Substitutions in a nanobody against beta-hydroxyacyl-ACP dehydratase

The starting design is a nanobody (VHH) that has no reliably predicted position on its target, beta-hydroxyacyl-ACP dehydratase, an enzyme of fatty acid synthesis. All the structures and binding effects here come from computation, and none has been measured.

Target: MEFTIAHDHPCLPGHFPGRPLVPGVVILERVVEAAEAAGAAPGTCWQWPQVKFLQPLLPGQTARIELDRDGRRWRFRVLHDGTPLASGELKAGGT

Starting design: QVQLAESGGGLVQAGGSLRLSCAASGRISSFNTIGWFRQAPGKERDFVAGIRNGDGATYYADSVKGRFTITRDNYKNTLYLQMDSLKPEDTAVYYCKGLMINPGRRIFRLVWGQGTLVTVSS

The two are predicted to dock like this:
Amino acid sequence: MEFTIAHDHPCLPGHFPGRPLVPGVVILERVVEAAEAAGAAPGTCWQWPQVKFLQPLLPGQTARIELDRDGRRWRFRVLHDGTPLASGELKAGGT
Amino acid sequence: QVQLAESGGGLVQAGGSLRLSCAASGRISSFNTIGWFRQAPGKERDFVAGIRNGDGATYYADSVKGRFTITRDNYKNTLYLQMDSLKPEDTAVYYCKGLMINPGRRIFRLVWGQGTLVTVSS
Repeated sequence: MEFTIAHDHPCLPGHFPGRPLVPGVVILERVVEAAEAAGAAPGTCWQWPQVKFLQPLLPGQTARIELDRDGRRWRFRVLHDGTPLASGELKAGGT
Repeated sequence: QVQLAESGGGLVQAGGSLRLSCAASGRISSFNTIGWFRQAPGKERDFVAGIRNGDGATYYADSVKGRFTITRDNYKNTLYLQMDSLKPEDTAVYYCKGLMINPGRRIFRLVWGQGTLVTVSS
């Protein structure tokens, strides 16, 4: 799955600065949306035991999400031009 | 599980008004942010309006500023979108979205409603 955050798109904040960088919470939202498109239940309570943000994502850059599902465990990478921007693991279902 | 349910959509003439409601099955104040998005046919979901529940700050897409007003009622656990001066370009399915995030517990939950259709005729 690919996504781009438009340069003029207002991010729904909680804490959105007018910064040129895409916030990490927006990237996680898109990873969760990709997981839902790949079969995760909508409204799942996710845990993220492991997430790293390796490089910033700039507005206008296209990012690609790679997912690897093992039961309730979803490993992900977010890439721009083949370069990892973020990686980690999400777990579905708050046990 | 907290769920969101939209209502109040319908057919309205250009220049008219409509009020959407989004009922939460739990405490609406539990969301860090809550807001409205819309999806026109053949397009991706676009932000419309949102509220940050901490300080109550409101945010609007440029295309709706001055015409739409977002409010919430914490006692009724309901979010509202008052849409005035409607245009055919506002035709879309409108979705309520809430985000719960607790960094200390590393918990993240994204909740969408099912959507309510608004059609604005010329």

Residues are numbered sequentially along each chain, without an antibody numbering scheme. Every substitution is in the nanobody, and each design is compared with the parent, meaning the best design up to that point.

1. R106E, in CDR3, scores below the parent. It replaces a positive side chain with a shorter, negative one. Neither version settles into a dependable pose, so no particular contact can be blamed. The starting design remains the parent.

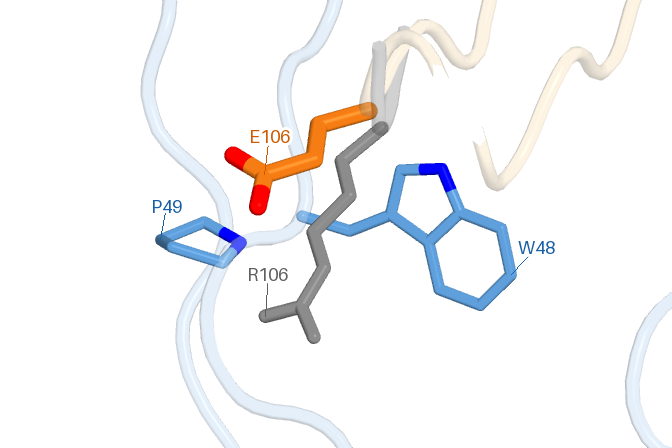
R106E near target W48 and P49, with the old side chain in gray, the new one in orange and target residues in blue. Each close-up shows one of several predicted models, with close polar atoms joined by dashes; the text counts only contacts that most of the models share.

2. R106G is expected to hurt. Glycine removes the side chain and loosens the backbone, and the placement stays uncertain. Since no negative charge is introduced this time, losing arginine may be a cost in itself.

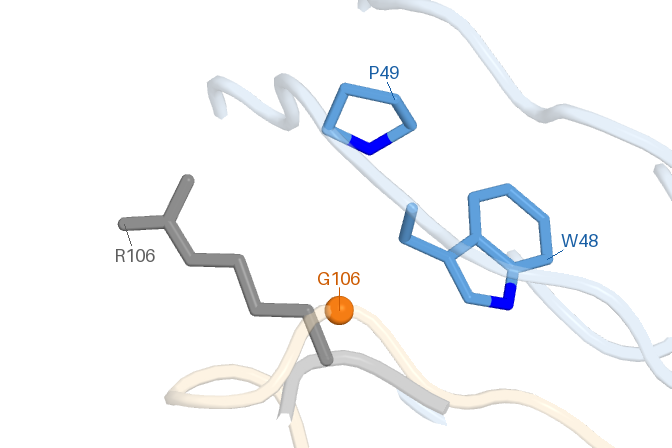
R106G with target W48 and P49.

3. I101W, also in CDR3, scores about level with the parent. The tryptophan lies against target V25 and W48, whereas the isoleucine version has no clear placement. Those are suitable nonpolar partners for an indole ring, but the contact brings no predicted gain and the substitution is not kept.

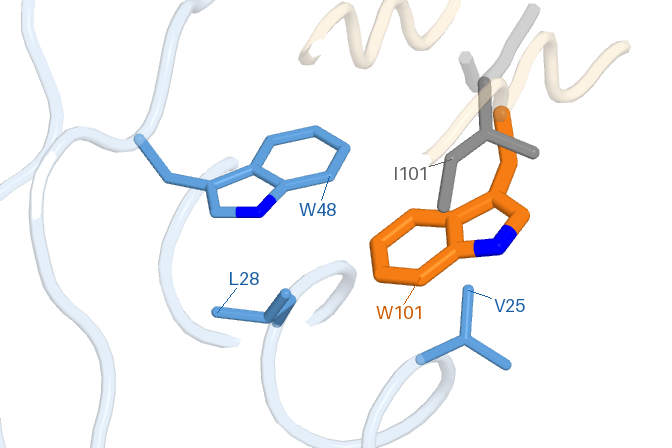
I101W with target V25, L28 and W48.

4. R106M is expected to give a weaker binder. Methionine keeps much of arginine's length and flexibility but lacks its charged, hydrogen-bonding tip. With glutamate, glycine and methionine all falling short, that tip may matter, although there is still no trustworthy pose to show how.

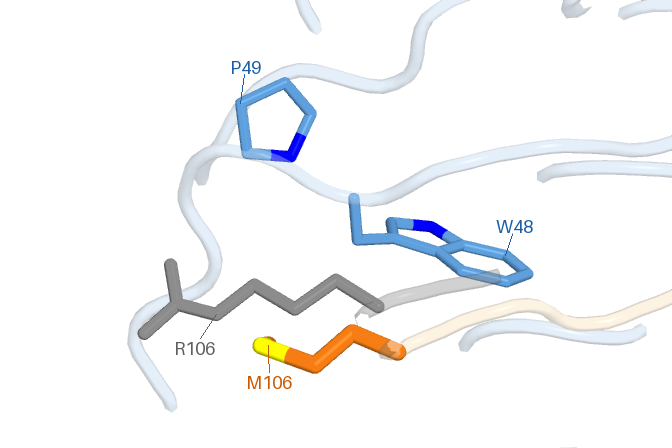
R106M with target W48 and P49.

5. G50A, in CDR2, makes essentially no difference to predicted binding. It adds just a methyl group, and the nanobody's placement is unresolved with or without it. Glycine stays.

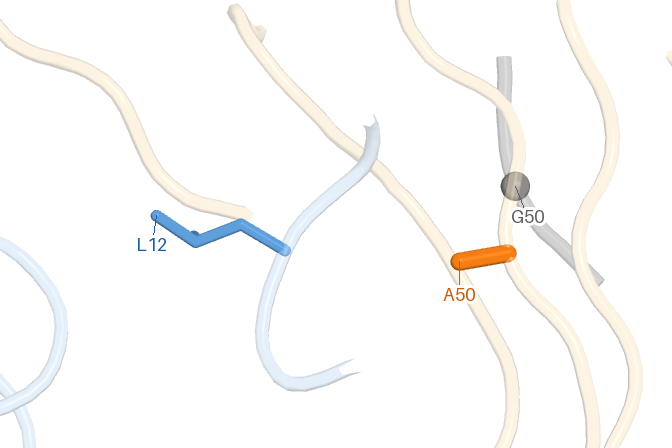
G50A with target L12.

6. P103Y, in CDR3, scores above the parent. The nanobody now takes up a defined pose, with Y103 grazing target V25 and W48. An aromatic ring suits that nonpolar surface, but so light a contact may not be the whole explanation. Removing proline also frees the backbone, which could let the loop fit the target better. This design becomes the parent.

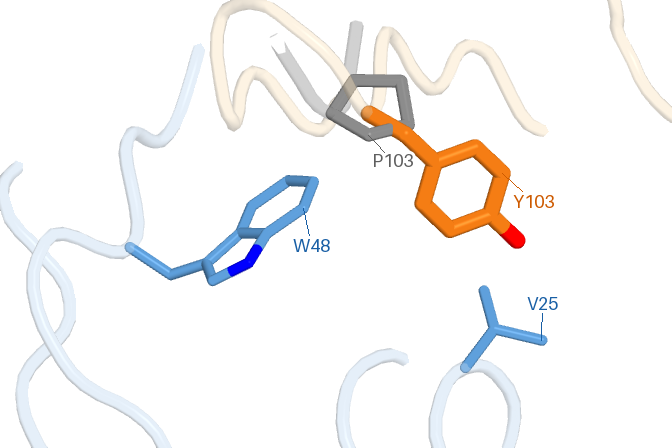
P103Y with target V25 and W48.

7. L99Y and R109Y together, both in CDR3, are expected to reduce affinity. In the parent, L99 brushes target V25 and E29, while R109 rests against target G43 and C45 and hydrogen bonds to the G43 backbone. With the two tyrosines, the pose becomes uncertain again. Rigid rings may fit poorly where more adaptable side chains sat, but the cost cannot be assigned to either position.

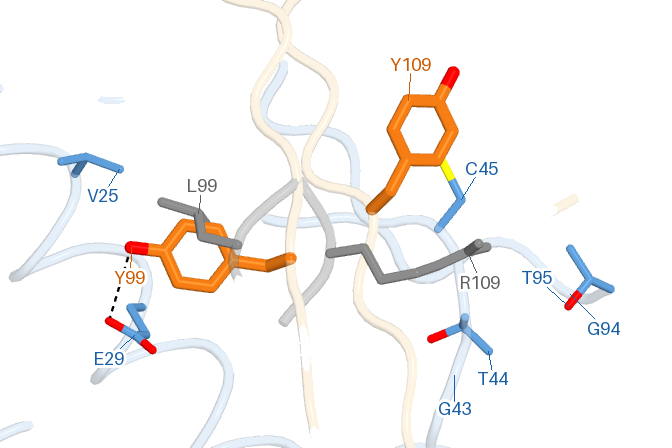
L99Y and R109Y with target V25, E29, G43, T44 and C45.

8. I107F, in CDR3, leaves the expected affinity about where it was. I107 contacts target C45, and the larger phenylalanine reaches both C45 and Q47. The position apparently has room for a ring but gains nothing from the extra reach, so isoleucine is retained.

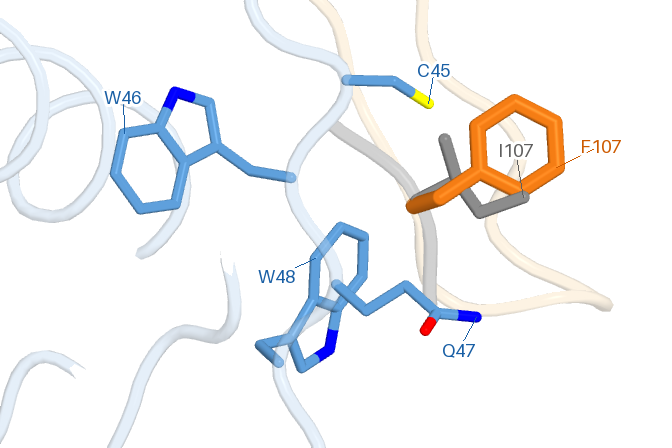
I107F with target C45, W46, Q47 and W48.

9. F108N with L110F, both in CDR3, scores far below the parent. F108 sits among target V25, L28, E29 and V32 on a helix and W46 and W48 on a strand, and its backbone hydrogen bonds to that of W46. L110 lies along target E29 and E33. The double substitution has no dependable pose. A polar asparagine is a plausible misfit in the largely hydrophobic site around position 108, though the added bulk at 110 could also contribute.

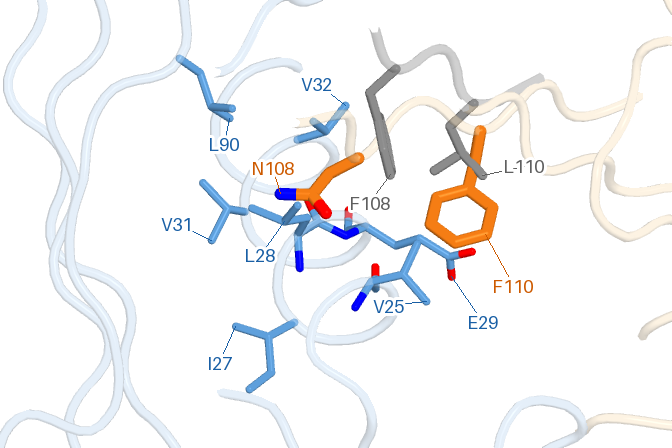
F108N and L110F, laid onto the parent's pose, with target V25, L28, E29, V32 and L90.

10. F108I is expected to enhance affinity by a large margin. Isoleucine keeps the contacts with target L28, V32 and W48 and the backbone hydrogen bond to W46, while giving up phenylalanine's packing against V25, E29 and W46. The gains appear elsewhere in CDR3: K97 forms a salt bridge with target E33, I101 meets target V25, and L110 meets target V32. A likely reading is that a smaller side chain that is still hydrophobic lets the whole loop seat better. Its branched shape also favors the extended backbone used in strand pairing. The new parent carries P103Y and F108I.

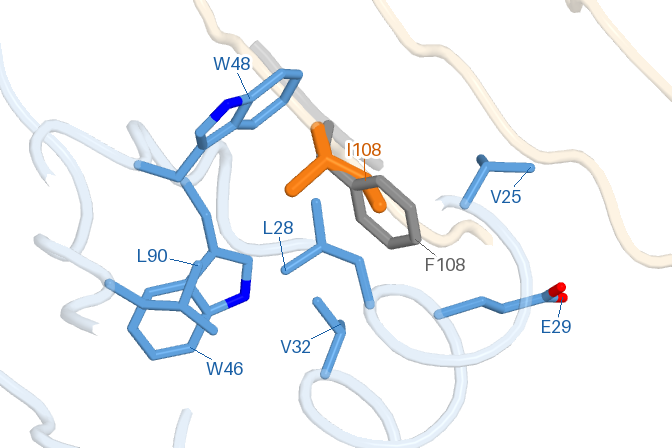
F108I with target V25, L28, E29, V32, W46, W48 and L90.

11. The CDR3 pair N102A and R106H is expected to hurt. N102 has only a glancing contact with target W48, and alanine has no consistent contact at all. H106 still lies against W48 and pairs with its backbone, but it lacks the hydrogen bond R106 makes to the backbone of target P49. That loss fits the earlier results at 106 and suggests a use for arginine's long polar side chain, although N102A may share the blame.

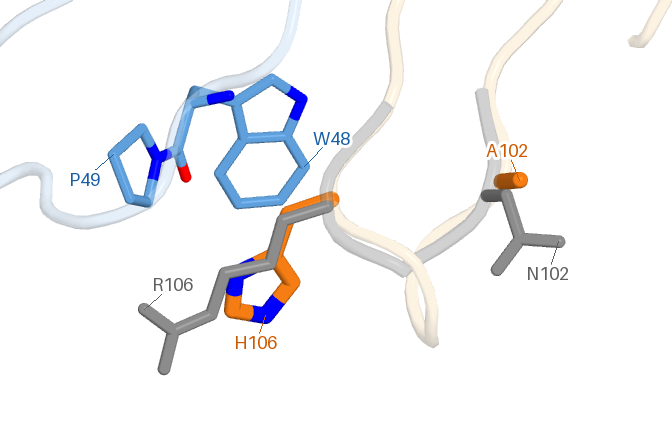
N102A and R106H with target W48 and P49.

12. L110F on its own scores below the parent. Leucine lies along target E29, V32 and E33, while phenylalanine keeps only E29 and V32, and the pose shifts. The nanobody's I108 picks up target W46, but three other interactions go: the K97 salt bridge to target E33, L99 against target E29, and I101 against target V25. The ring seems too bulky to sit on this helix without displacing its neighbors in the loop.

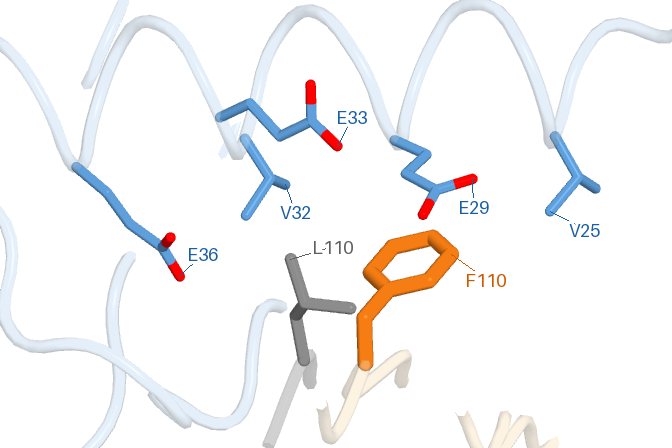
L110F with target V25, E29, V32, E33 and E36.

13. Combining Y103D with L110F is expected to give a much weaker binder. In the parent, Y103 rests on target W48 and L110 on the helix, but the new design cannot be placed reliably. The drop is larger than for L110F alone, so Y103D probably adds a penalty of its own. A short, charged aspartate would be a poor replacement for a ring lying against tryptophan.

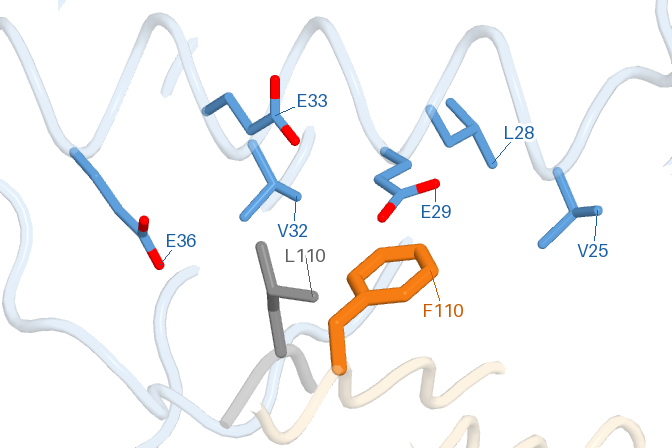
L110F with target V25, L28, E29, V32, E33 and E36.

14. R52N, in CDR2, scores about the same as the parent. R52 only skims target G14, and asparagine makes no lasting contact. In this parent there seems to be little at position 52 to lose. Arginine stays.

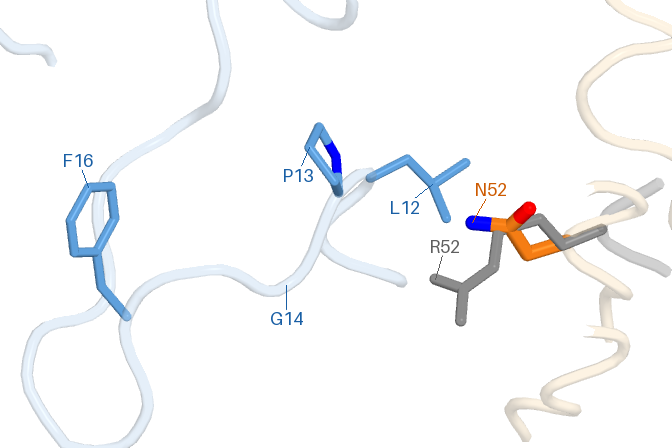
R52N with target L12, P13, G14 and F16.

15. Y59W, also in CDR2, is expected to neither help nor hurt appreciably. Tyrosine has no consistent contact with the target, while the larger tryptophan reaches target P10. Aromatic rings often pack well against proline, but this contact alone does not improve the prediction, and the parent is unchanged.

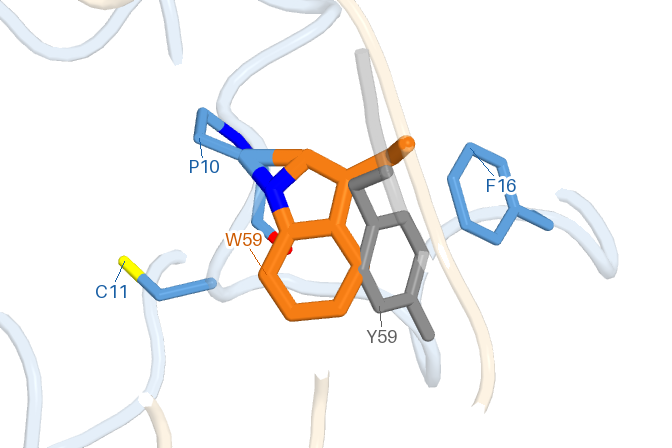
Y59W with target P10, C11 and F16.

16. Y59W together with K97R, at the base of CDR3, is expected to give a stronger binder. R97 bridges to target E29 and E33 just as K97 does, but lysine's close approach to the like-charged target R30 is gone. W59 now lies against target H9 and P10. The nanobody's R52 also packs against P10 and hydrogen bonds to its backbone, and L110 reaches target E36. In exchange, the nanobody's F47 leaves P10 and R109 no longer packs against target G43. Because Y59W alone is neutral, the gain appears to need K97R, either by itself or in concert with the tryptophan. Arginine's broad charged group may serve two glutamates better than lysine's compact one. Both substitutions pass into the new parent.

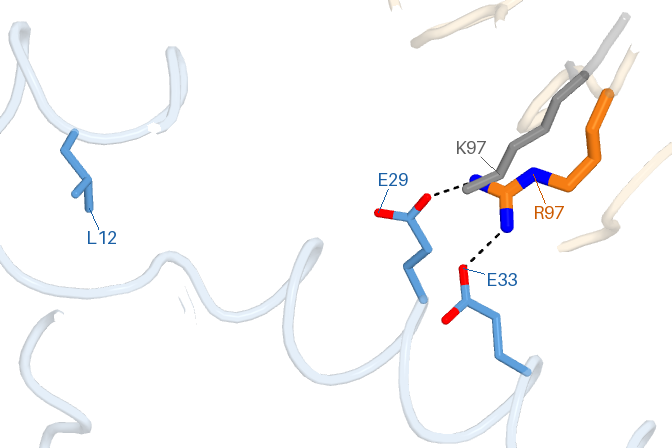
K97R with target L12, E29 and E33.

17. R52K plus W59M is expected to reduce affinity sharply. Lysine gives up both the hydrogen bond and the packing with target P10, and only brushes target L12 and P13. Methionine contacts target P10 and P13 but loses H9. The pose shifts, bringing the nanobody's D62 near the like-charged target D8, while L110 and framework W112 lose their contacts with target E36. The CDR2 contacts may therefore help orient the whole nanobody. The two substitutions cannot be separated here, and position 52 did tolerate asparagine in the previous parent, where it was not engaging P10.

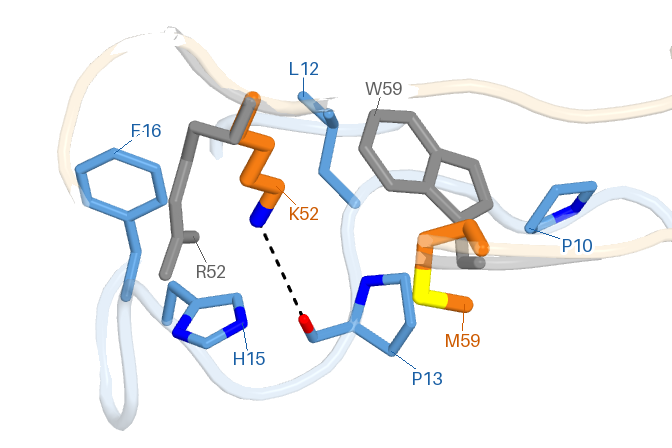
R52K and W59M, with the parent laid onto the new pose, near target P10, L12, P13, H15 and F16.

18. With R97F and I101T, the design scores far below the parent. R97 forms salt bridges with target E29 and E33, which phenylalanine cannot do. I101 lies against target V25 and W48, and threonine offers that surface a smaller, more polar partner. No reliable pose remains. Either mismatch could be responsible, or both.

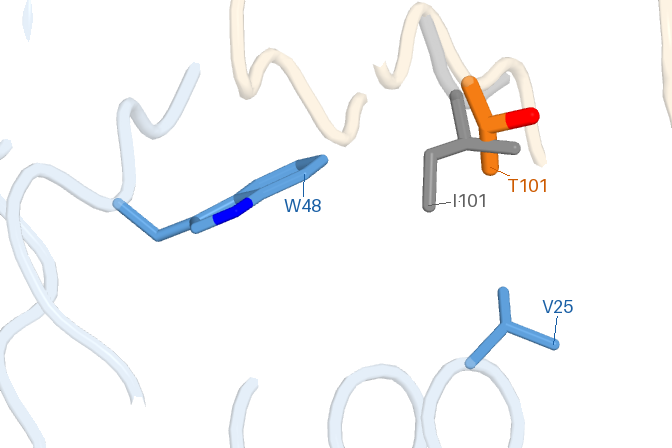
I101T, laid onto the parent's pose, with target V25 and W48.

19. G104E, in CDR3, scores on a par with the parent. Neither glycine nor glutamate makes a persistent contact with the target, so the added charge probably sits in solvent. The substitution is not carried forward.

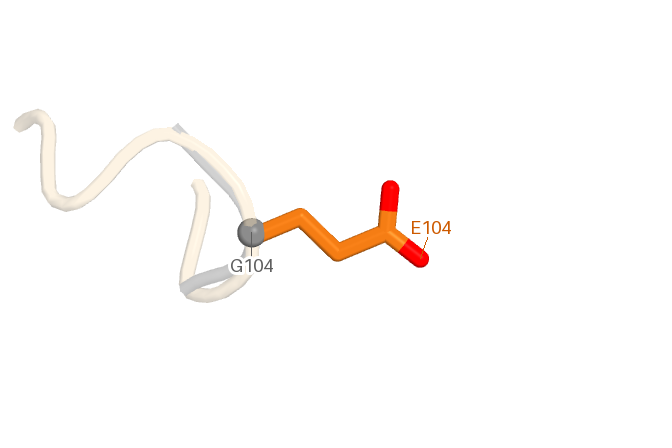
G104E, with no target residue close enough to be drawn.

The best design overall is design 16, which carries Y59W, K97R, P103Y and F108I. It scores far above the starting design, and its interface is predicted with moderate confidence.

Final design: QVQLAESGGGLVQAGGSLRLSCAASGRISSFNTIGWFRQAPGKERDFVAGIRNGDGATWYADSVKGRFTITRDNYKNTLYLQMDSLKPEDTAVYYCRGLMINYGRRIIRLVWGQGTLVTVSS

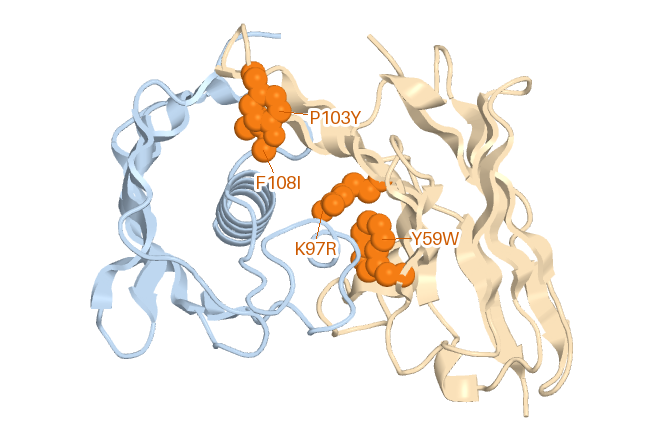
The final complex, with the target in pale blue, the nanobody in pale orange and the side chains that differ from the start as orange spheres.

So what does this target want from a binder? The predictions favor a CDR3 that runs along the target's W46–W48 strand and covers the nonpolar surface between that strand and the neighboring helix. The nanobody's R106 and I108 make the backbone hydrogen bonds, to target W48 and W46 respectively. Position 108 does best with a compact hydrophobic side chain against target L28, V32 and W48, and isoleucine is strongly preferred to phenylalanine. Nanobody I101 and Y103 cover target V25 and W48, where nonpolar or aromatic side chains suit. Arginine is favored at 106, where it also hydrogen bonds to the target P49 backbone, and R109 makes a similar bond to target G43.

On the helix, the predictions favor a positive side chain at nanobody position 97 to meet target E29 and E33, with arginine in the best design. They also favor leucine at 110, against target V32, E33 and E36. Nanobody L99 rests on target E29, and W112 hydrogen bonds to target E36. A second contact area lies on the target's D8–P10 loop, where nanobody R52 and W59 engage P10 and framework K65 forms a salt bridge with D8.

The clearest things to avoid are phenylalanine at 110 and replacing R106. Polar side chains at 101, 103 or 108, loss of the charge at 97, tyrosines at 99 and 109, and replacing R52 and W59 together also look unfavorable, though each appears only in a double substitution. Extra bulk at 101 or 107 brings no predicted benefit, and the largest computed gain comes from a smaller side chain that appears to let its neighbors fit.